The target is an ester cyclase from Natrialbaceae.

Target sequence: MTAPPRSEANKAIVDRWVAEYWDERNPDIVDELAADDMLLRYPLGGESRGHEEIKTRIIGFDGLFPDYNCELTAELIAEGDRVVALWEAEGTHTGPAWELPIGVLPAGSGRTIRYTGIAVYRVRDGKIIEEYGEGDYLGVVRQLGLVDP

Starting binder sequence: GEEEYQKNLAEIKRILDKTAGTDSKYAKVALANARFYYEQAKEDPGAVPYAYRALRLAFRLFPELAELVQ

All structures and binding outcomes described here come from computed models of the complex, and none was measured.

Trial 1 combined F36H, A47L and L57M in the starting binder. F36, on helix 2, lay against the target's G95, P96 and A107. On helix 3, A47 had no consistent partner and L57 touched the target's P27. Modeling suggested that the binder gained affinity, and this variant became the parent, the design on which further mutations were made. H36 stayed against G95 and P96 and added hydrogen bonds to the backbone of T94 and G95, M57 reached I59 as well as P27, and L47 made no lasting contact. Either the polar ring or the longer reach of methionine could have helped.

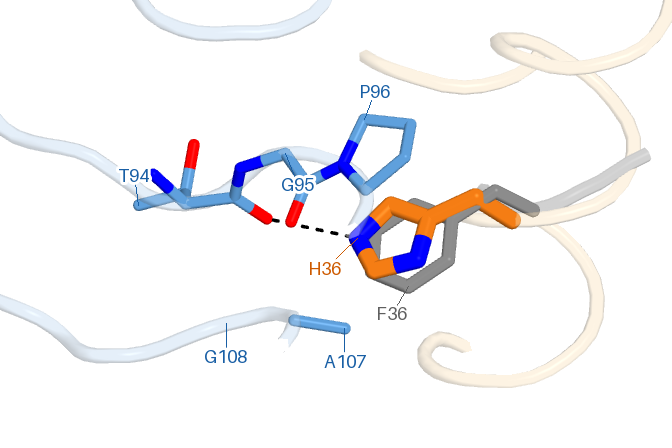
F36H beside target residues T94, G95, P96, A107 and G108, with the old side chain in gray, the new one in orange and the target's residues in blue. In every panel, a dashed line is a polar contact in that particular model; the description keeps to bonds found in a majority of the models.

Trial 2 made M57I, replacing the methionine that spanned the target's P27 and I59. Predicted binding was maintained, and the parent was kept. I57 touched only I59, and the binder's R60 lost its hydrogen bond to the target's N26, but these losses apparently cost little in this background.

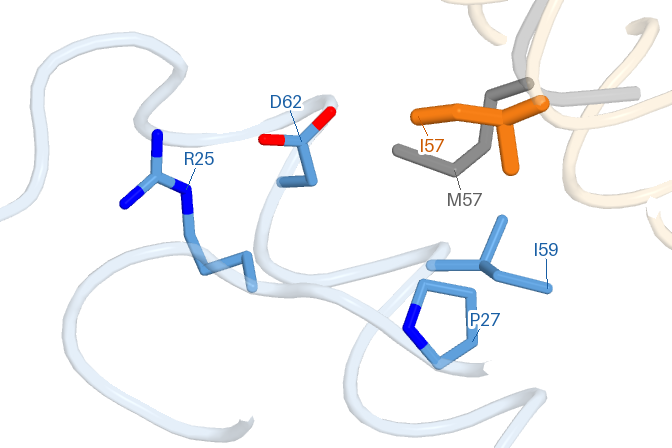
M57I with target residues R25, P27, I59 and D62.

Trial 3 tested V29A on helix 2, where valine rested on the target's T56. The computed affinity fell, so V29 stayed. Alanine made no consistent contact, and the binder's Y37 lost its hydrogen bond to the backbone of target T94. A lone methyl group was probably too short to bridge the helices.

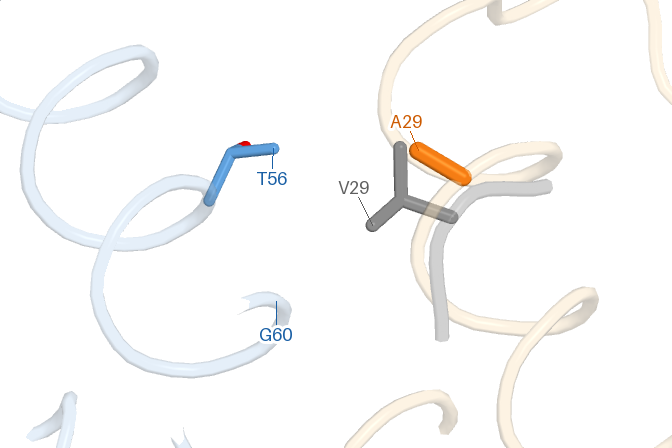
V29A with target residues T56 and G60.

Trial 4 introduced Y26L on helix 2, where the tyrosine lay against the target's E52 and T56. Binding was predicted to be better, and the variant became the parent. Leucine settled against K55, T56 and I59, and the binder's V29 now touched I59 too. A compact aliphatic side chain seemed to suit the nonpolar parts of this target helix better than a broad ring.

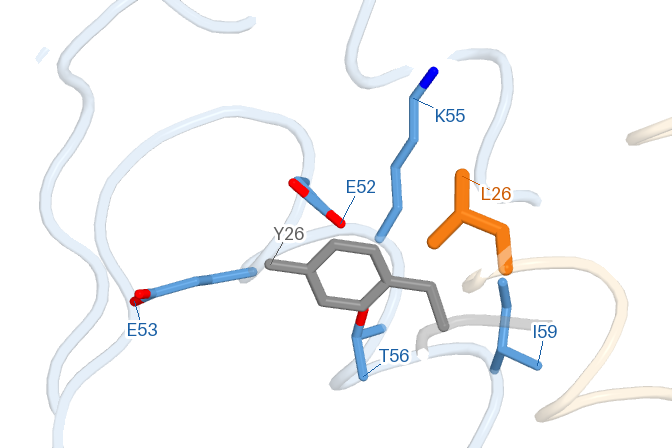
Y26L with target residues E52, E53, K55, T56 and I59.

Trial 5 combined K25L, N33L and Y37F, all on helix 2. K25 formed a salt bridge with the target's E52, and N33 hydrogen-bonded to the backbone of I59. Y37 lay among G63, P66, T94 and G95, hydrogen-bonding to the backbone of G63, T94 and G95 and to the T94 side chain. The variant was predicted to be a much weaker binder than the parent and was dropped. It could not be placed reliably on the target. Every replacement removed a polar group that had a partner, a plausible cause, though no single mutation could be blamed.

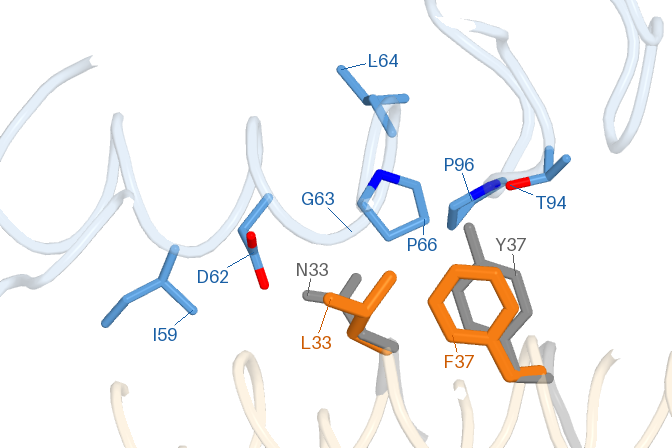
Y37F and N33L, laid onto the parent's pose, with target residues I59, D62, G63, L64, P66, T94 and P96.

Trial 6 tried L26F, at the leucine touching the target's K55, T56 and I59. Modeling suggested a large loss of affinity, and L26 was retained. Phenylalanine sat on E52 and T56, as tyrosine had. The binder's V29 slipped from I59 to T56, while its Y37 and Y50 lost contact with target P66 and T94, respectively. Since both aromatic residues missed I59, the difficulty probably lay in the ring's shape more than in tyrosine's hydroxyl.

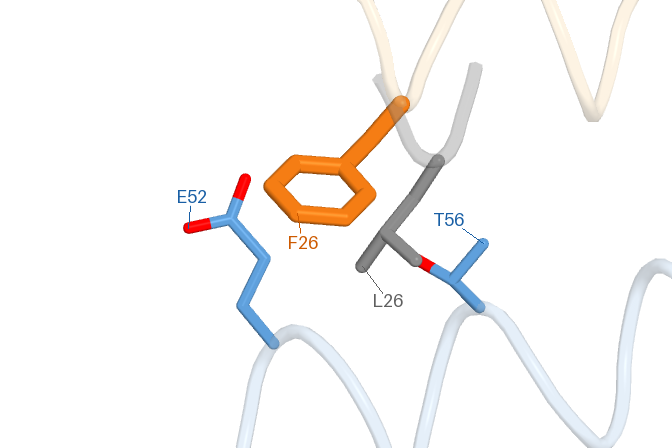
L26F with target residues E52 and T56, the parent laid onto the new pose.

Trial 7 paired L26T with H36V. L26 nestled against the target's K55, T56 and I59, while H36 covered G95 and P96 and bonded to the loop backbone there. With both applied, predicted binding was sharply reduced, and the pair was discarded. T26 offered only a hydrogen bond to T56, V36 touched only P96, and the binder's Y37 lost close contact with target G63 and P66. Giving up nonpolar contact at one position and backbone bonds at the other may both have hurt.

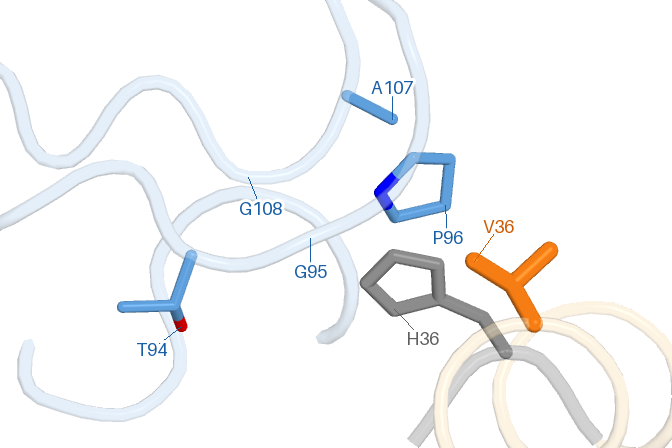
H36V with target residues T94, G95, P96, A107 and G108.

Trial 8 brought together N8D on helix 1, A32G on helix 2 and M57L. N8 and A32 had no regular target partners, whereas M57 in this parent touched the target's P27, I59 and D62. The computed affinity stayed about where it was, so the parent stood. D8 and G32 remained out of contact and L57 merely grazed D62. The binder's Y37 and Y50 also lost their packing with target G63 and T94, respectively. The contacts did not explain why so little changed.

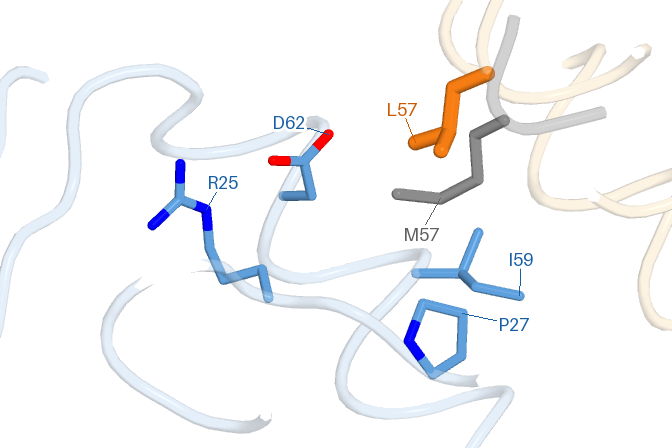
M57L with target residues R25, P27, I59 and D62.

Trial 9 made R53K and L61N on helix 3. R53 formed a salt bridge with the target's D62, close to the like-charged R25, and L61 rested on P27 and I59. Binding was likely to be far poorer by the model's estimate, and neither mutation was kept. Lysine preserved the charge interactions, but asparagine made no stable contact. That pointed to the loss of a hydrophobic side chain at 61, although the two mutations were not separated.

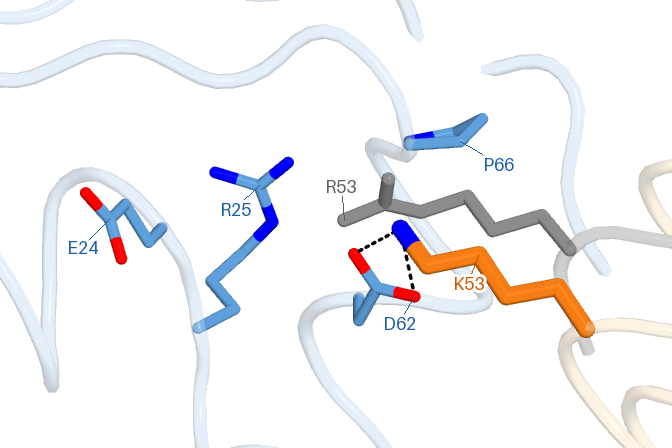
R53K with target residues E24, R25, D62 and P66.

Trial 10 tested Y37D, at the tyrosine that lay among the target's G63, P66, T94 and G95 and hydrogen-bonded to the backbone there. This variant was a far weaker predicted binder than the parent and was set aside. The model found no convincing placement for it. Aspartate probably lacked both the reach and the ring surface, and it cannot ordinarily donate a hydrogen bond to a backbone carbonyl.

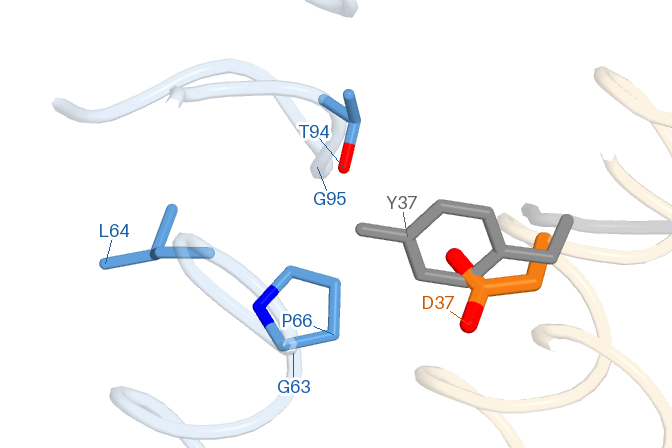
Y37D, laid onto the parent's pose, with target residues G63, L64, P66, T94 and G95.

Trial 11 combined L26I with R53K. L26 contacted the target's K55, T56 and I59, and R53 paired with D62. Modeling suggested that the binder lost affinity, so the parent was unchanged. I26 touched E52 and K55 but missed T56 and I59, while K53 kept the salt bridge and added a hydrogen bond to the backbone of P66. Isoleucine, which branches closer to the backbone, may have fitted less well, but lysine could not be cleared, since both variants carrying it fared worse.

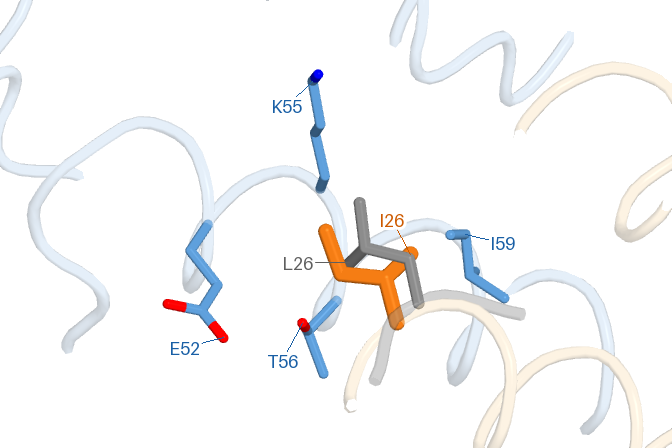
L26I with target residues E52, K55, T56 and I59.

Trial 12 made L61V, shortening the side chain that rested on the target's P27 and I59. Predicted binding was greatly enhanced, and this became the parent. Valine touched the same residues, so the contacts alone did not account for the gain. Perhaps a smaller side chain that was still hydrophobic let helix 3 sit more comfortably.

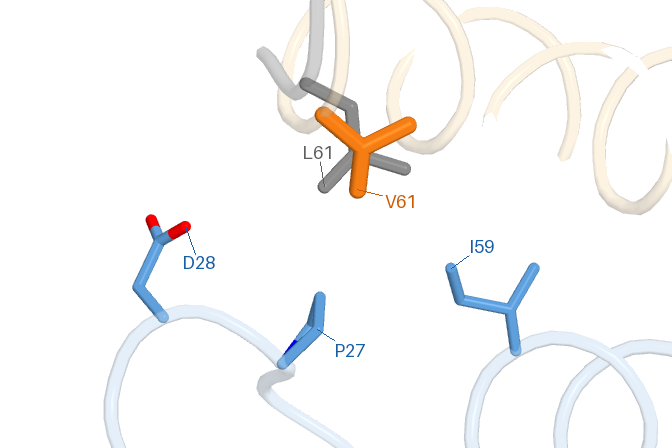
L61V with target residues P27, D28 and I59.

Trial 13 returned to M57I, now in the parent carrying L26 and V61, where methionine touched the target's P27, I59 and D62. The computed affinity fell, and M57 stayed. Isoleucine again reached only I59, although the binder's R53 gained a hydrogen bond to the backbone of target E24 and its R60 moved against D28. The same mutation had been neutral in trial 2, suggesting that the value of methionine's reach depended on the surrounding residues.

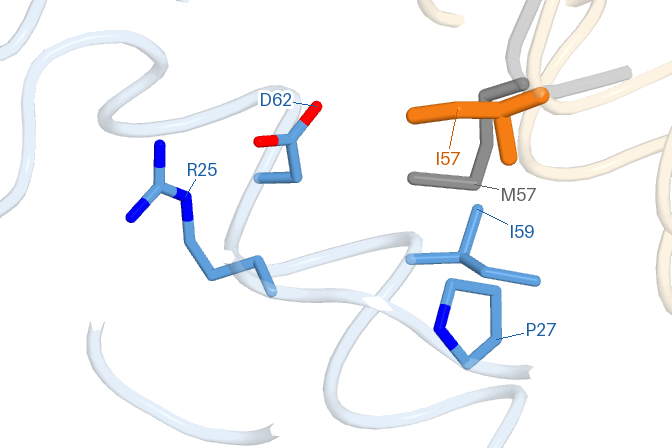
M57I with target residues R25, P27, I59 and D62.

Trial 14 paired H36L with R60M. H36 bonded to the backbone of the target's T94 and G95, while R60, on helix 3, hydrogen-bonded to N26 and formed a salt bridge with D28. Binding was expected to be much poorer, and the pair was rejected. No dependable binding arrangement emerged. Neither nonpolar replacement could make those polar interactions, so either or both may have been responsible.

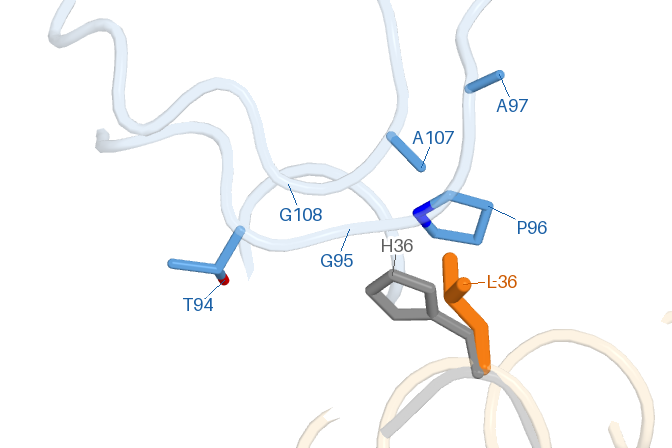
H36L, laid onto the parent's pose, with target residues T94, G95, P96, A97, A107 and G108.

Trial 15 introduced Q40A on helix 2 and F62A in the loop after helix 3, where neither residue touched the target consistently. The variant was a stronger predicted binder than the parent and replaced it. Neither alanine reached the target, though the binder's R60 came to rest against target D28. Any benefit was presumably indirect, and the contacts left its source unclear.

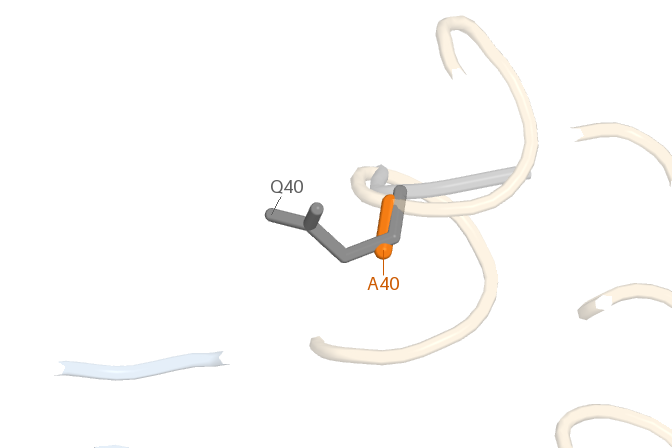
Q40A, with no target residue close enough to be drawn.

Trial 16 combined M57L with A58L on helix 3. M57 lay across the target's P27, I59 and D62, while A58 had no regular partner. Modeling suggested a steep loss of affinity, and the parent was kept. L57 retained P27 and D62 but lost I59, and L58 made no lasting contact. Because M57L had been tolerated in trial 8, extra bulk at 58 may have disturbed the binder's own packing, though leucine at 57 might also have suited this parent less.

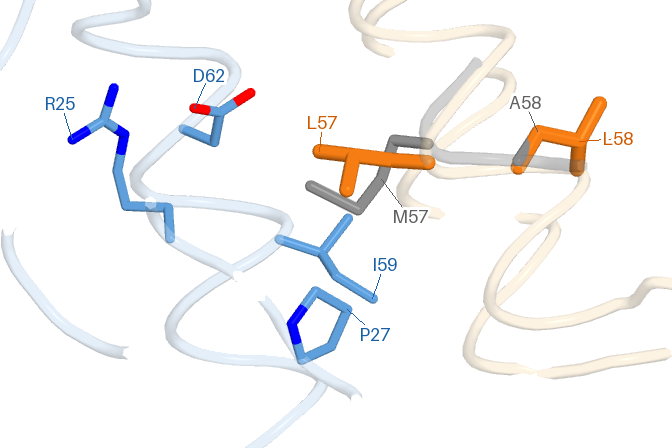
M57L and A58L with target residues R25, P27, I59 and D62.

Trial 17 tested H36K, at the histidine that covered the target's G95 and P96 and bonded to the backbone of T94 and G95. Predicted binding was greatly reduced, so H36 remained. Lysine touched only P96, and the binder's Y37 lost its bond to the backbone of target T94. Polarity alone was apparently not enough: histidine's flat ring could both lie against the loop and hydrogen-bond to it, a combination not seen with any other residue tried here.

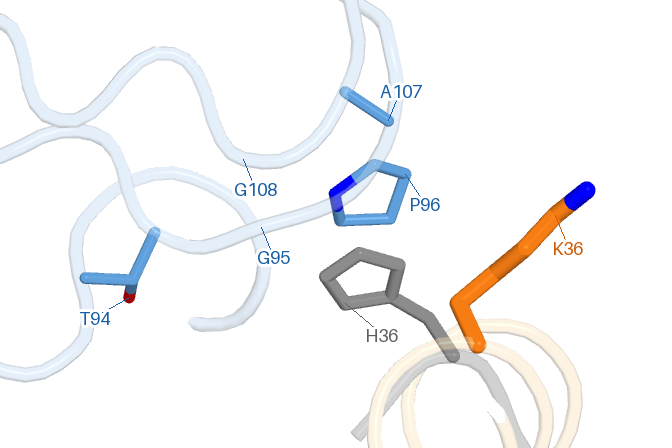
H36K with target residues T94, G95, P96, A107 and G108.

The best design was the trial 15 variant, carrying Y26L, F36H, Q40A, A47L, L57M, L61V and F62A. It had a confidently modeled interface and was predicted to bind far better than the starting binder.

Final binder sequence: GEEEYQKNLAEIKRILDKTAGTDSKLAKVALANARHYYEAAKEDPGLVPYAYRALRMAFRVAPELAELVQ

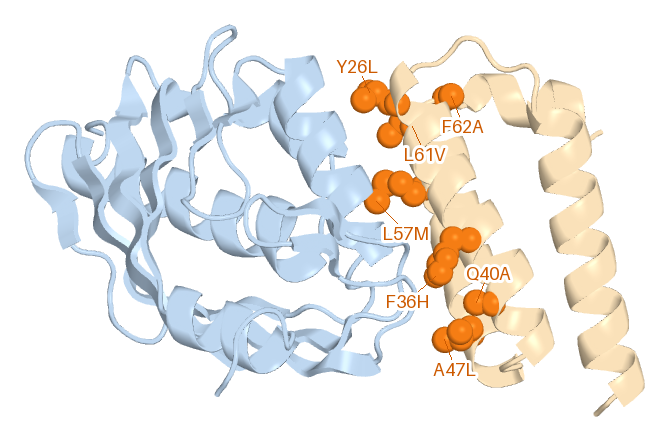
The whole final complex, with the target in pale blue, the binder in pale orange and the side chains that differ from the start as orange spheres.

The predictions favored a binder that meets the target's exposed backbone with hydrogen-bonding side chains. H36 and Y37 did this at the target's T94 and G95, with Y37 also bonding to G63, and N33 did it at I59. Around the target's P27, K55, T56 and I59, they favored aliphatic side chains of the proper size: leucine at binder position 26, valine at 29 and 61, and methionine at 57, the most forgiving of these positions. The binder's K25, R53 and R60 met the target's acidic E52, D62 and D28, although none was tested alone.

The changes to avoid, by these predictions, were an aromatic ring at binder position 26, alanine at 29, lysine at 36 and aspartate at 37. Combinations that stripped polar groups from the interface, placed asparagine at 61 or added bulk at 58 were also disfavored.